# Heavy- and light-chain edits in an antibody Fv against a phosphohydrolase N-terminal domain

The target was the N-terminal domain of a protein annotated as a dATP/dGTP diphosphohydrolase, from a marine sediment metagenome; the sequence may be one domain of a longer protein. The binder was an antibody Fv, a paired heavy-chain and light-chain variable domain. Structures and outcomes alike were computed, and no measurement has confirmed them.

Target sequence: MNERDRLLRTAIFDEIDTERKRDEELWGHEFDNKNTPNDWVTFVIWYLSRMADVNPLRRDGGKGYSTHYRLNIIKAAVVIVAAIEAFDRAQGAVKRHYE

Starting binder, heavy-chain then light-chain: VH: EVQLQQSGPVLVKPGASVKISCKASGYGSTLILVHWVRQSNGKSLEWIGRIEVKDGKTSYKHNFKDKASLTVDKSSSTAYMELHSLTSEDSAVYYCARLLMEYWGQGTTLTVSS VL: QAVVTQESALTTSPGETVTLTCRSSTGAVGTDYSANWVQEKPDHLFTGLIAGTRIRLPGVPARFSGSLIGDKAALTITGAQTEDEAIYFCALEKDDIWVFGGGTKLTVL

Predicted structure:
Amino acid sequence: MNERDRLLRTAIFDEIDTERKRDEELWGHEFDNKNTPNDWVTFVIWYLSRMADVNPLRRDGGKGYSTHYRLNIIKAAVVIVAAIEAFDRAQGAVKRHYE
Amino acid sequence: EVQLQQSGPVLVKPGASVKISCKASGYGSTLILVHWVRQSNGKSLEWIGRIEVKDGKTSYKHNFKDKASLTVDKSSSTAYMELHSLTSEDSAVYYCARLLMEYWGQGTTLTVSS
Amino acid sequence: QAVVTQESALTTSPGETVTLTCRSSTGAVGTDYSANWVQEKPDHLFTGLIAGTRIRLPGVPARFSGSLIGDKAALTITGAQTEDEAIYFCALEKDDIWVFGGGTKLTVL
């Protein structure tokens, strides 16, 4: 992987991390800890279905579709990160609880 | 699983206002976004509006924007719908539904009678 | 404003495939609208089945699928079961505004 591609990927991860921290401040661990696996899947589906609502051939000229698309994909990635974090916390907490 | 518990049935006179609650409880009690829907005699469903829990942003069907006011209390996982200037035509069963309409409350019967 | 139209009633038998449809008076599903499908069982027991026209929601049996047939949303039950007897509503969404259809009563004999 060349230097440009490595920097591009690093910037994407930094963006996801930044958005994850913002969402963590808004939702807090109290909300994340209440989510079931189906809740996490449903939240990802929510952001993906928003892309389905964006018709690239919309009559308003189709402007901004790529920005709206990218925004919702980033939001979905942020939710997936939160879901993995919650899964990993539960695995550690369960092991320690029953040790 | 999520359970959406709505407030009990309401009987009021024309001109009154009422506030209906929808509380998420049990595992997976995160609301994220709440839709409000009513079912009138004849089994038709009418979408009233929705509220996003994150920032309180609302969308209403045009004919309900002066009838309904949606709010949410994030800390208690409770959504509210206030209905204004009630008439007998507002008599219906009112439902809340989460996010993708995957889970629904049990309904709140509103009767407006003179 | 949009009128959302569904078959009022359909009859099928256990093991058969049945398709319910949903159309808008003002546009095409897929191009102008996305569709959700909701099941109502007796005593007003509502459950979501499909969102975003094609996406089966978590926990919904695999026999339920969402698709497009021309400009209409379609709900297909592949191998209908007696417990699938219910009223099925579609809800079409455009620009954060939803409109419900009149519902289809599905009978499984």

Residues are numbered sequentially along each chain shown. The target site was mostly helical. It combined aromatic residues (Trp27, Phe31, Phe43, Trp46, Tyr47) with basic ones (Arg22, Lys34, Arg50, Lys75) and acidic ones (Glu19, Asp23, Asp32, Asp39). A loop from Ala52 to Arg58 bordered it. Each variant below was built on the current lead, which at the outset was the starting binder.

## 1. Heavy-chain G28Y + S29E

Introducing G28Y + S29E into the heavy chain was predicted to leave affinity for the target about the same, so the starting binder remained the current lead. Both positions lie in CDR-H1. The edits put a large aromatic ring in place of glycine and a negative charge in place of a small polar side chain. Neither the old nor the new residues could be placed reliably against the target, so the contacts offer no explanation.

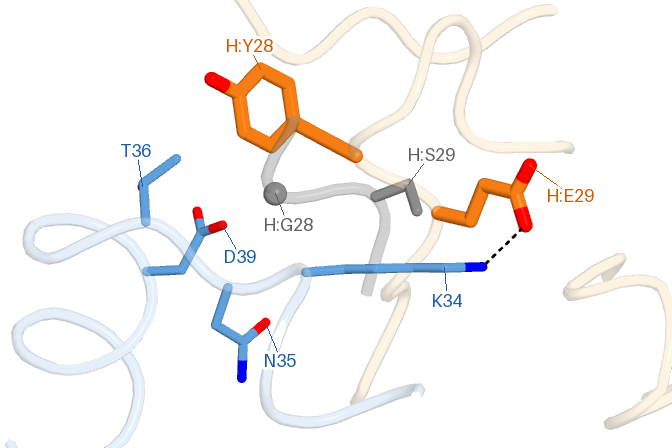
Heavy-chain G28Y + S29E, with the old side chains in gray, the new ones in orange and target residues Lys34, Asn35, Thr36 and Asp39 in blue. In every panel, a dashed line is a polar contact in that particular model; only those that persist from model to model count as bonds in the text.

## 2. Light-chain S34P

Light-chain S34P, binder against the target: a predicted improvement on the current lead, which it replaced. Position 34 is in CDR-L1. Ser34 had no reliable placement; Pro34 was modelled with only a slight contact to target Ser49. Proline is more rigid and less polar than serine, which may have suited the loop, but so small a contact does not account for the gain.

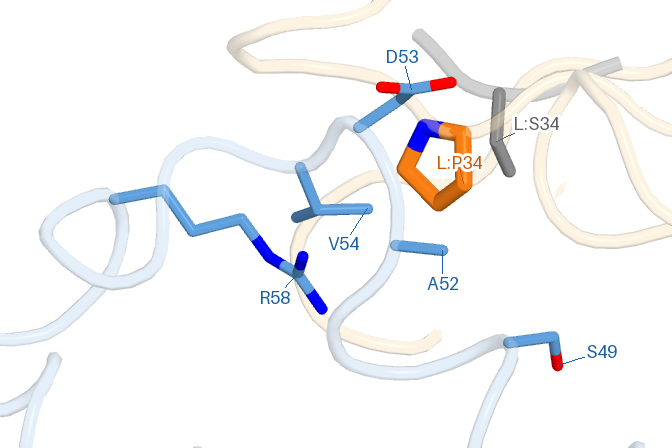
Light-chain S34P, shown with target residues Ser49, Ala52, Asp53, Val54 and Arg58.

## 3. Heavy-chain T30L + light-chain A51N

Were the binder to take on heavy-chain T30L + light-chain A51N, the predicted result would be a loss of binding; the current lead was kept. In CDR-H1, the Thr30 side chain had hydrogen-bonded to the backbone of target Phe31 and also bonded to Asn35. Light-chain Ala51, a framework residue, had met Ser49 only lightly. Neither replacement could be placed with confidence. Leucine's side chain cannot form hydrogen bonds, which may have contributed, though the edits were not separated.

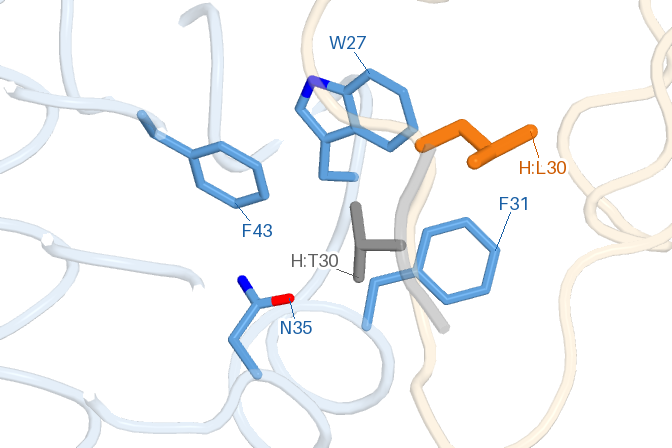
Heavy-chain T30L, shown with target residues Trp27, Phe31, Asn35 and Phe43.

## 4. Heavy-chain G28D

Heavy-chain G28D probably makes no real difference to binding, according to the prediction, and it was not carried forward. Gly28 in CDR-H1 had lightly met target Lys34, Thr36 and Asp39. Asp28 rested against Lys34, and heavy-chain Thr30 now reached that lysine too. In exchange, heavy-chain Tyr27 lost Thr36, heavy-chain Lys74 lost Phe31 and light-chain Pro58 lost Ile45. The acidic side chain suits Lys34 by charge, but nearby Asp39 is also acidic, which may have limited any benefit.

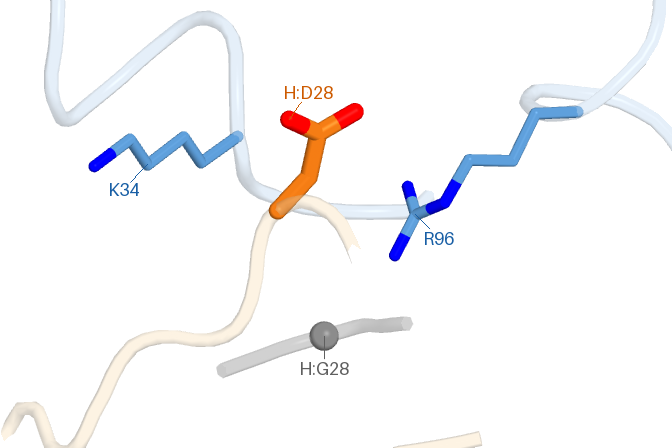
Heavy-chain G28D, with the old binder laid onto the new pose and target residues Lys34 and Arg96 drawn.

## 5. Heavy-chain L99I + L100A

Against the target, heavy-chain L99I + L100A made for a better binder by prediction, and the pair became the current lead. Both residues are in CDR-H3. Leu99 had lain against target Thr42, Phe43 and Trp46; Ile99 kept the two aromatics. Leu100 had touched Thr42, Ile45 and Trp46; Ala100 kept only Trp46. Heavy-chain Thr30 gained Trp27. The smaller alanine may have eased crowding beside Trp46, but the contacts mostly shrank and cannot show which edit helped.

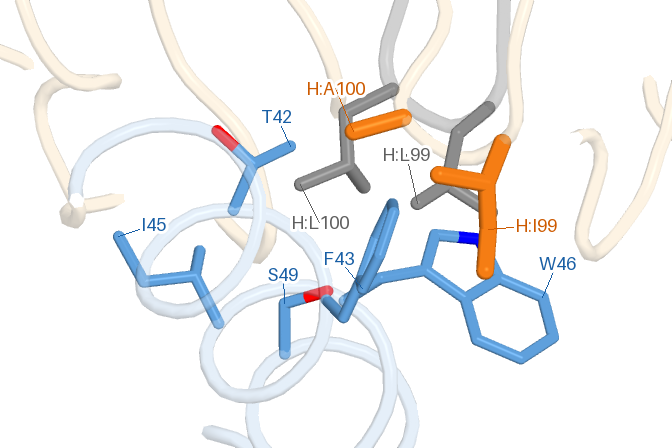
Heavy-chain L99I + L100A, shown with target residues Thr42, Phe43, Ile45, Trp46 and Ser49.

## 6. Heavy-chain R50K + light-chain G30S + T53L

Introducing heavy-chain R50K with light-chain G30S + T53L was predicted to lower affinity for the target, and the current lead stood. In CDR-H2, Lys50 kept a positive charge close to the target's own Arg50, just as Arg50 of the heavy chain had. In CDR-L1, Gly30 had shared a backbone-to-backbone hydrogen bond with Val54; Ser30 lost it and only grazed Asp53. In CDR-L2, Leu53 made fuller contact with Asp53 than Thr53 had. That swap places a greasy side chain against an acid, a plausible but unproven part of the loss.

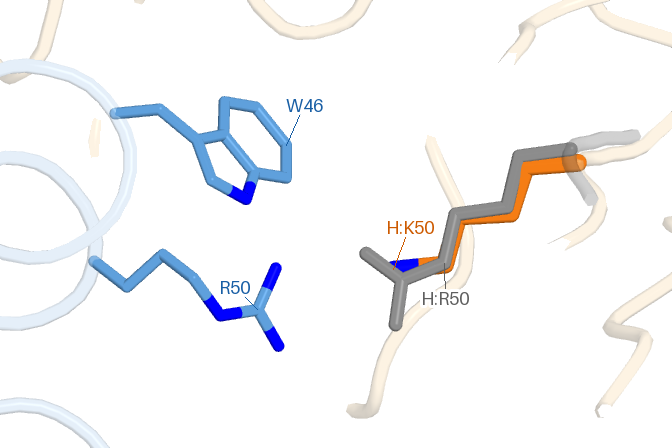
Heavy-chain R50K, shown with target residues Trp46 and Arg50.

## 7. Heavy-chain Y27H + I99R

Heavy-chain Y27H + I99R, binder against the target: a large predicted step back from the current lead, which was retained. Tyr27 in CDR-H1 had lain against target Thr36, and Ile99 in CDR-H3 against Phe43 and Trp46. With both edits, neither residue had a dependable placement. A charged arginine is probably a poor substitute for isoleucine beside two aromatics, though the histidine edit may share the blame.

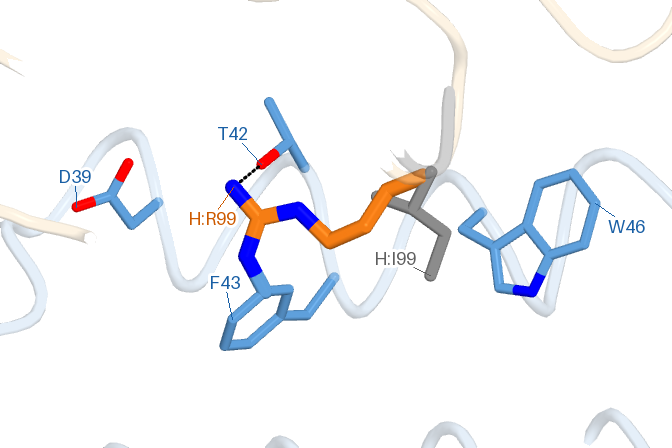
Heavy-chain I99R, shown with target residues Asp39, Thr42, Phe43 and Trp46.

## 8. Heavy-chain R50K + light-chain G30Q + G52R

Were the binder to take on heavy-chain R50K with light-chain G30Q + G52R, the expected result would be a severe loss of binding; the edits were dropped. Light-chain Gly30 had supplied the backbone hydrogen bond to target Val54, while Gly52 in CDR-L2 had lightly met Ser49, Ala52 and Asp53. None of the three new residues could be placed reliably. Replacing two glycines with long side chains may have crowded this loop, but the combination leaves each edit's share unknown.

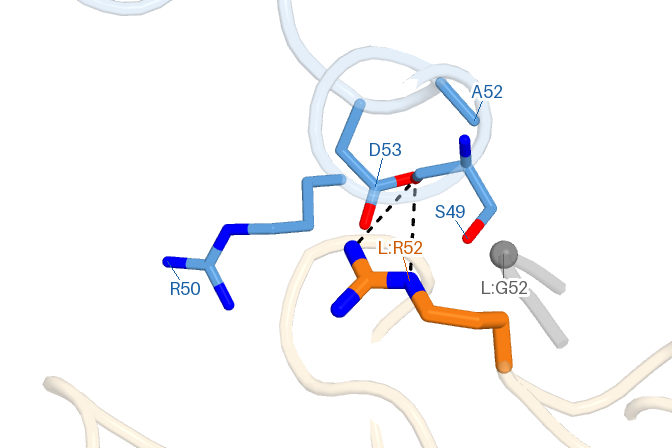
Light-chain G52R, shown with target residues Ser49, Arg50, Ala52 and Asp53.

## 9. Heavy-chain V53T

Heavy-chain V53T probably makes little difference to binding, the prediction suggested, and the current lead was unchanged. Val53 in CDR-H2 sat against target Trp27, and so did Thr53. Valine and threonine are similar in size, which fits the even result. Elsewhere, heavy-chain Lys74 gained Leu26, while heavy-chain Thr30 lost Phe31 and light-chain Pro34 lost Val54.

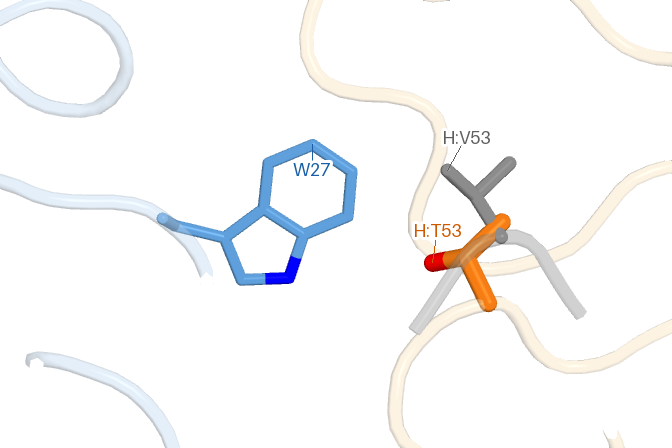
Heavy-chain V53T, shown with target residue Trp27.

## 10. Heavy-chain T30Q + R50Q + light-chain P58E

Against the target, heavy-chain T30Q + R50Q with light-chain P58E made for a far worse binder by prediction, and none was carried forward. Thr30 had rested against target Trp27 and Phe31 and hydrogen-bonded to the latter's backbone. Pro58 in CDR-L2 had covered Asn38, Val41, Thr42 and Ile45. No replacement had a trustworthy placement. A charged glutamate is likely ill suited to the nonpolar part of that patch, but the other two edits may also have contributed.

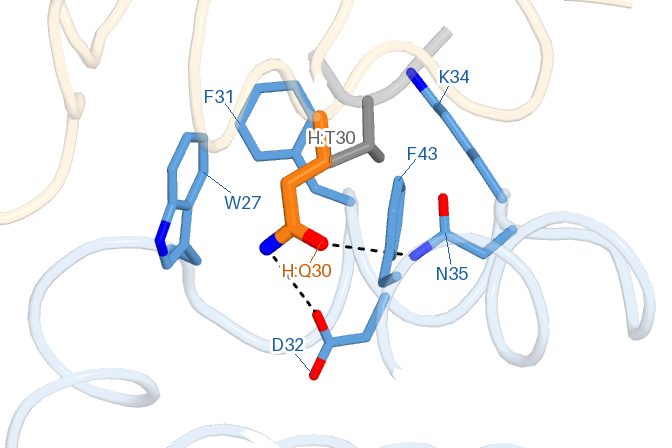
Heavy-chain T30Q, shown with target residues Trp27, Phe31, Asp32, Lys34, Asn35 and Phe43.

## 11. Heavy-chain T30K + light-chain D95M + W98L

Introducing heavy-chain T30K with light-chain D95M + W98L was predicted to raise affinity for the target, and this variant became the current lead. Lys30 kept Trp27 and Phe31 and added a salt bridge to target Asp32, in place of threonine's hydrogen bond. In CDR-L3, Asp95 had only brushed Tyr65, whereas Met95 lay against Tyr65 and His68. Position 98 had no lasting target contact before or after. The new charge pairing and the larger nonpolar surface are both plausible sources of the gain, which cannot be divided between them.

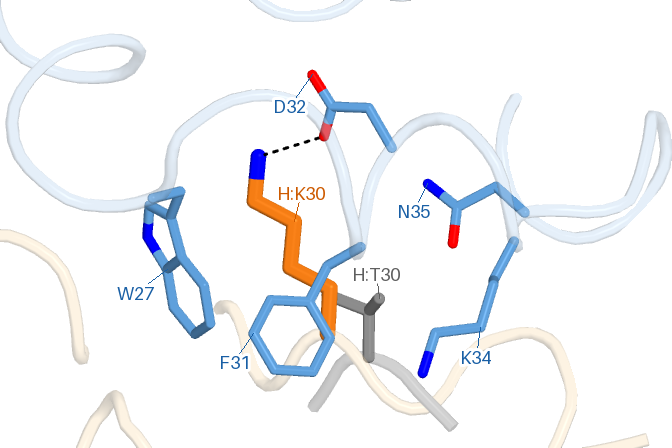
Heavy-chain T30K, shown with target residues Trp27, Phe31, Asp32, Lys34 and Asn35.

## 12. Heavy-chain K30T + light-chain P34S

Heavy-chain K30T + light-chain P34S, binder against the target: a predicted regression from the current lead, which was kept. Thr30 still met target Trp27 but lost Phe31 and the salt bridge with Asp32. Ser34 reduced proline's contacts with Arg50 and Val54 to light touches on Ser49 and Arg50. Threonine carries no charge to pair with Asp32, a likely contributor alongside the weaker light-chain contact.

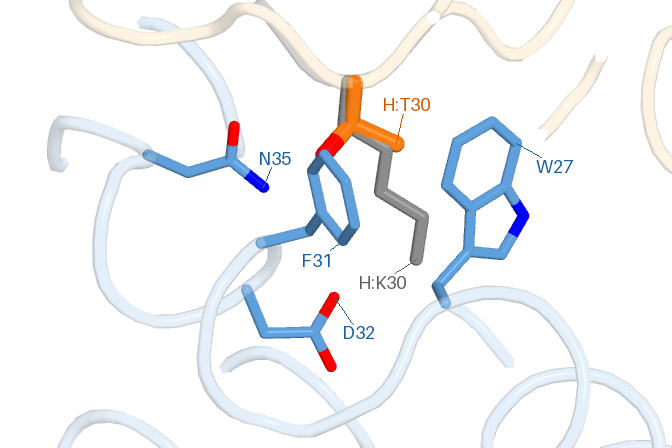
Heavy-chain K30T, shown with target residues Trp27, Phe31, Asp32 and Asn35.

## 13. Heavy-chain K30T + I99L + light-chain K94S

Were the binder to take on heavy-chain K30T + I99L with light-chain K94S, the predicted result would be a loss of binding, so the current lead held. Thr30 formed a hydrogen bond to target Asn35 but gave up the Asp32 salt bridge and both aromatic neighbors. Leu99 kept Phe43 and Trp46, exchanging Tyr47 for Thr42. In CDR-L3, Lys94 had barely reached Tyr65, and Ser94 did not. The missing charge pair again offers a reasonable, unisolated explanation.

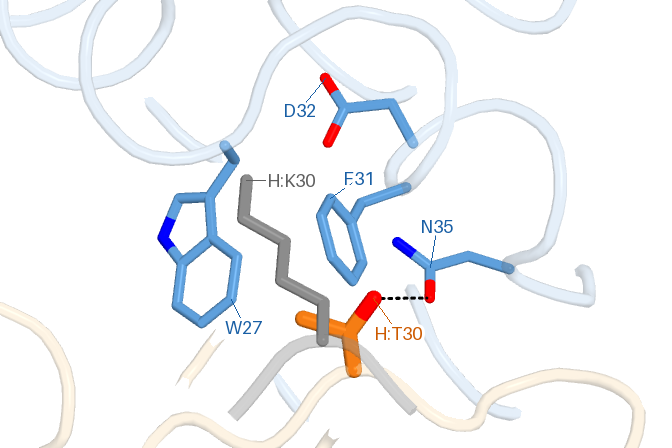
Heavy-chain K30T in the variant with I99L and K94S, shown with target residues Trp27, Phe31, Asp32 and Asn35.

## 14. Light-chain A51I + P58R + D96E

Light-chain A51I + P58R + D96E probably impairs binding, by prediction, and was not adopted. Ile51 gained contact with target Ile45, Trp46 and Ser49. Arg58 formed a hydrogen bond to Asn38 but lost Val41, Thr42 and Ile45. Glu96 in CDR-L3 preserved the salt bridge to Arg50 and added His68. Losing proline's nonpolar coverage at position 58 may have outweighed the gains.

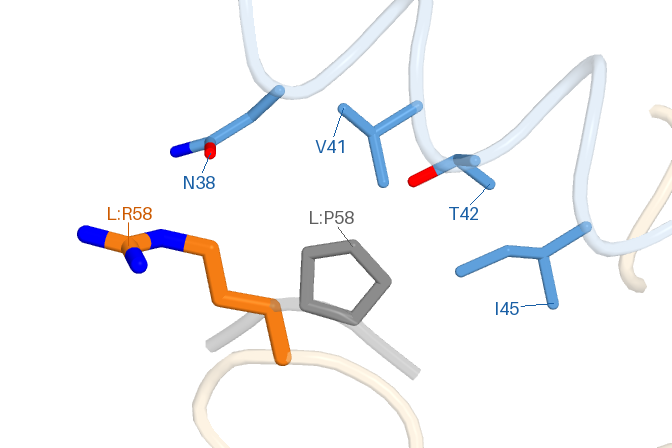
Light-chain P58R, shown with target residues Asn38, Val41, Thr42 and Ile45.

## 15. Heavy-chain I99L + light-chain M95N

Against the target, heavy-chain I99L + light-chain M95N made for a worse binder by prediction, and the current lead remained. Leu99 kept target Phe43 and Trp46 but lost Tyr47. Asn95 lost both Tyr65 and His68. Heavy-chain Glu52 also lost its salt bridge with Lys75. Asparagine is shorter and more polar than methionine, which may explain the lost light-chain contacts; the share due to each edit is unresolved.

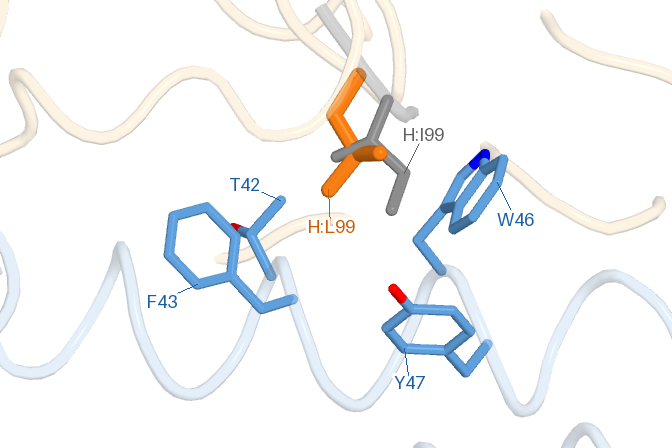
Heavy-chain I99L, shown with target residues Thr42, Phe43, Trp46 and Tyr47.

## 16. Light-chain P34Q

Introducing P34Q into the light chain was predicted to keep affinity for the target about level, and proline stayed in the current lead. Pro34 had touched target Arg50 and Val54. Gln34 held on to Arg50, met Ala52 and used its side chain to hydrogen-bond to that residue's backbone. This polar contact may have compensated for losing Val54.

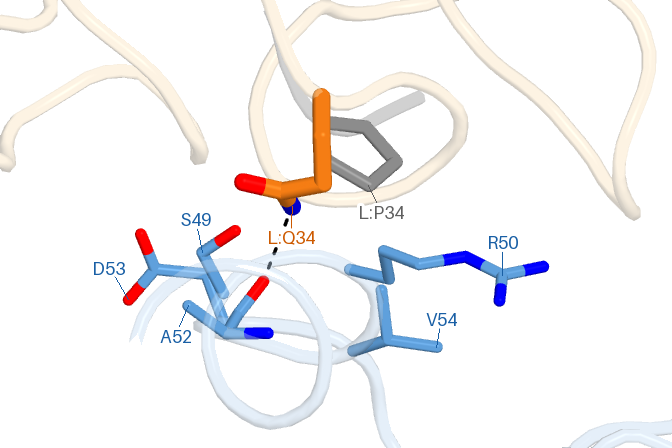
Light-chain P34Q, shown with target residues Ser49, Arg50, Ala52, Asp53 and Val54.

## 17. Light-chain E93D

Light-chain E93D, binder against the target: a large predicted improvement on the current lead, which it replaced. Both Glu93 and Asp93, in CDR-L3, formed a salt bridge with target Arg50. Heavy-chain Glu52 gained a hydrogen bond to Tyr47, while light-chain Pro58 lost Thr42. The shorter acid may fit better beside Arg50, but the contacts do not explain so large a gain.

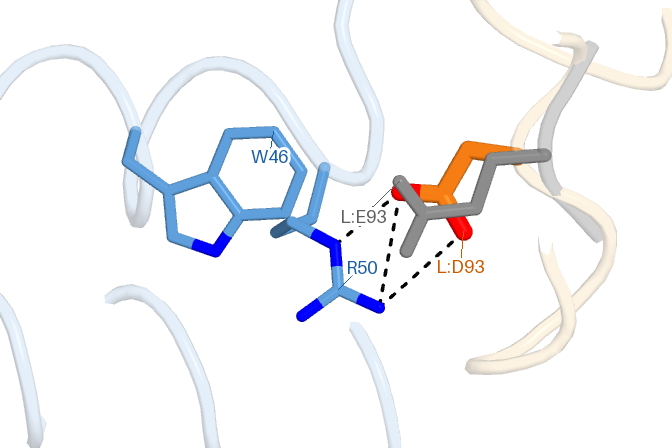
Light-chain E93D, shown with target residues Trp46 and Arg50.

## The best design

The E93D variant was the overall best, and was predicted to be far better than the starting binder. It combined heavy-chain T30K + L99I + L100A with light-chain S34P + E93D + D95M + W98L.

Final binder, heavy-chain then light-chain: VH: EVQLQQSGPVLVKPGASVKISCKASGYGSKLILVHWVRQSNGKSLEWIGRIEVKDGKTSYKHNFKDKASLTVDKSSSTAYMELHSLTSEDSAVYYCARIAMEYWGQGTTLTVSS VL: QAVVTQESALTTSPGETVTLTCRSSTGAVGTDYPANWVQEKPDHLFTGLIAGTRIRLPGVPARFSGSLIGDKAALTITGAQTEDEAIYFCALDKMDILVFGGGTKLTVL

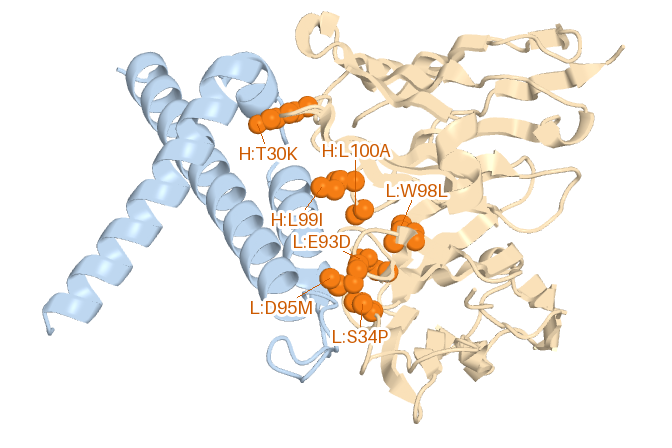
The whole final complex, with the target in pale blue, the binder in pale orange and the side chains that differ from the start as orange spheres.

## What this target wants from a binder

The predictions favored an acid in CDR-L3 facing target Arg50. At light-chain position 93, aspartate was strongly preferred to glutamate in a direct comparison. Asp96 paired with the same arginine; glutamate there kept the pairing, but was tested only within a losing group.

At heavy-chain position 30, the modelled complexes favored a long basic side chain that could reach Asp32 and, in the final design, Asp23, while resting against Trp27 and Phe31. Reversion to threonine accompanied two losses, always with other edits. Leucine and glutamine also appeared only in losing groups.

The aromatic patch of Phe43, Trp46 and Tyr47 appeared to want a compact nonpolar residue at heavy-chain position 99. Isoleucine was favored over leucine across grouped edits, and arginine there is best avoided. Alanine at position 100 accompanied a gain, but was never isolated.

On the light chain, proline at position 34 beat serine when tested alone, while glutamine was about equal. Proline at position 58 covered Val41 and Ile45; charged replacements there came only with losses. Methionine at position 95 suited Tyr65 and His68, again with its own effect unseparated. Glycine at position 30 is a cautious choice, since both larger replacements came in losing groups.

Some positions looked tolerant: heavy-chain Gly28 accepted aspartate and Val53 accepted threonine with little predicted change. Heavy-chain Arg50 lies near the target's like-charged Arg50, yet lysine and glutamine were tried only in losing combinations, so its best side chain remains open.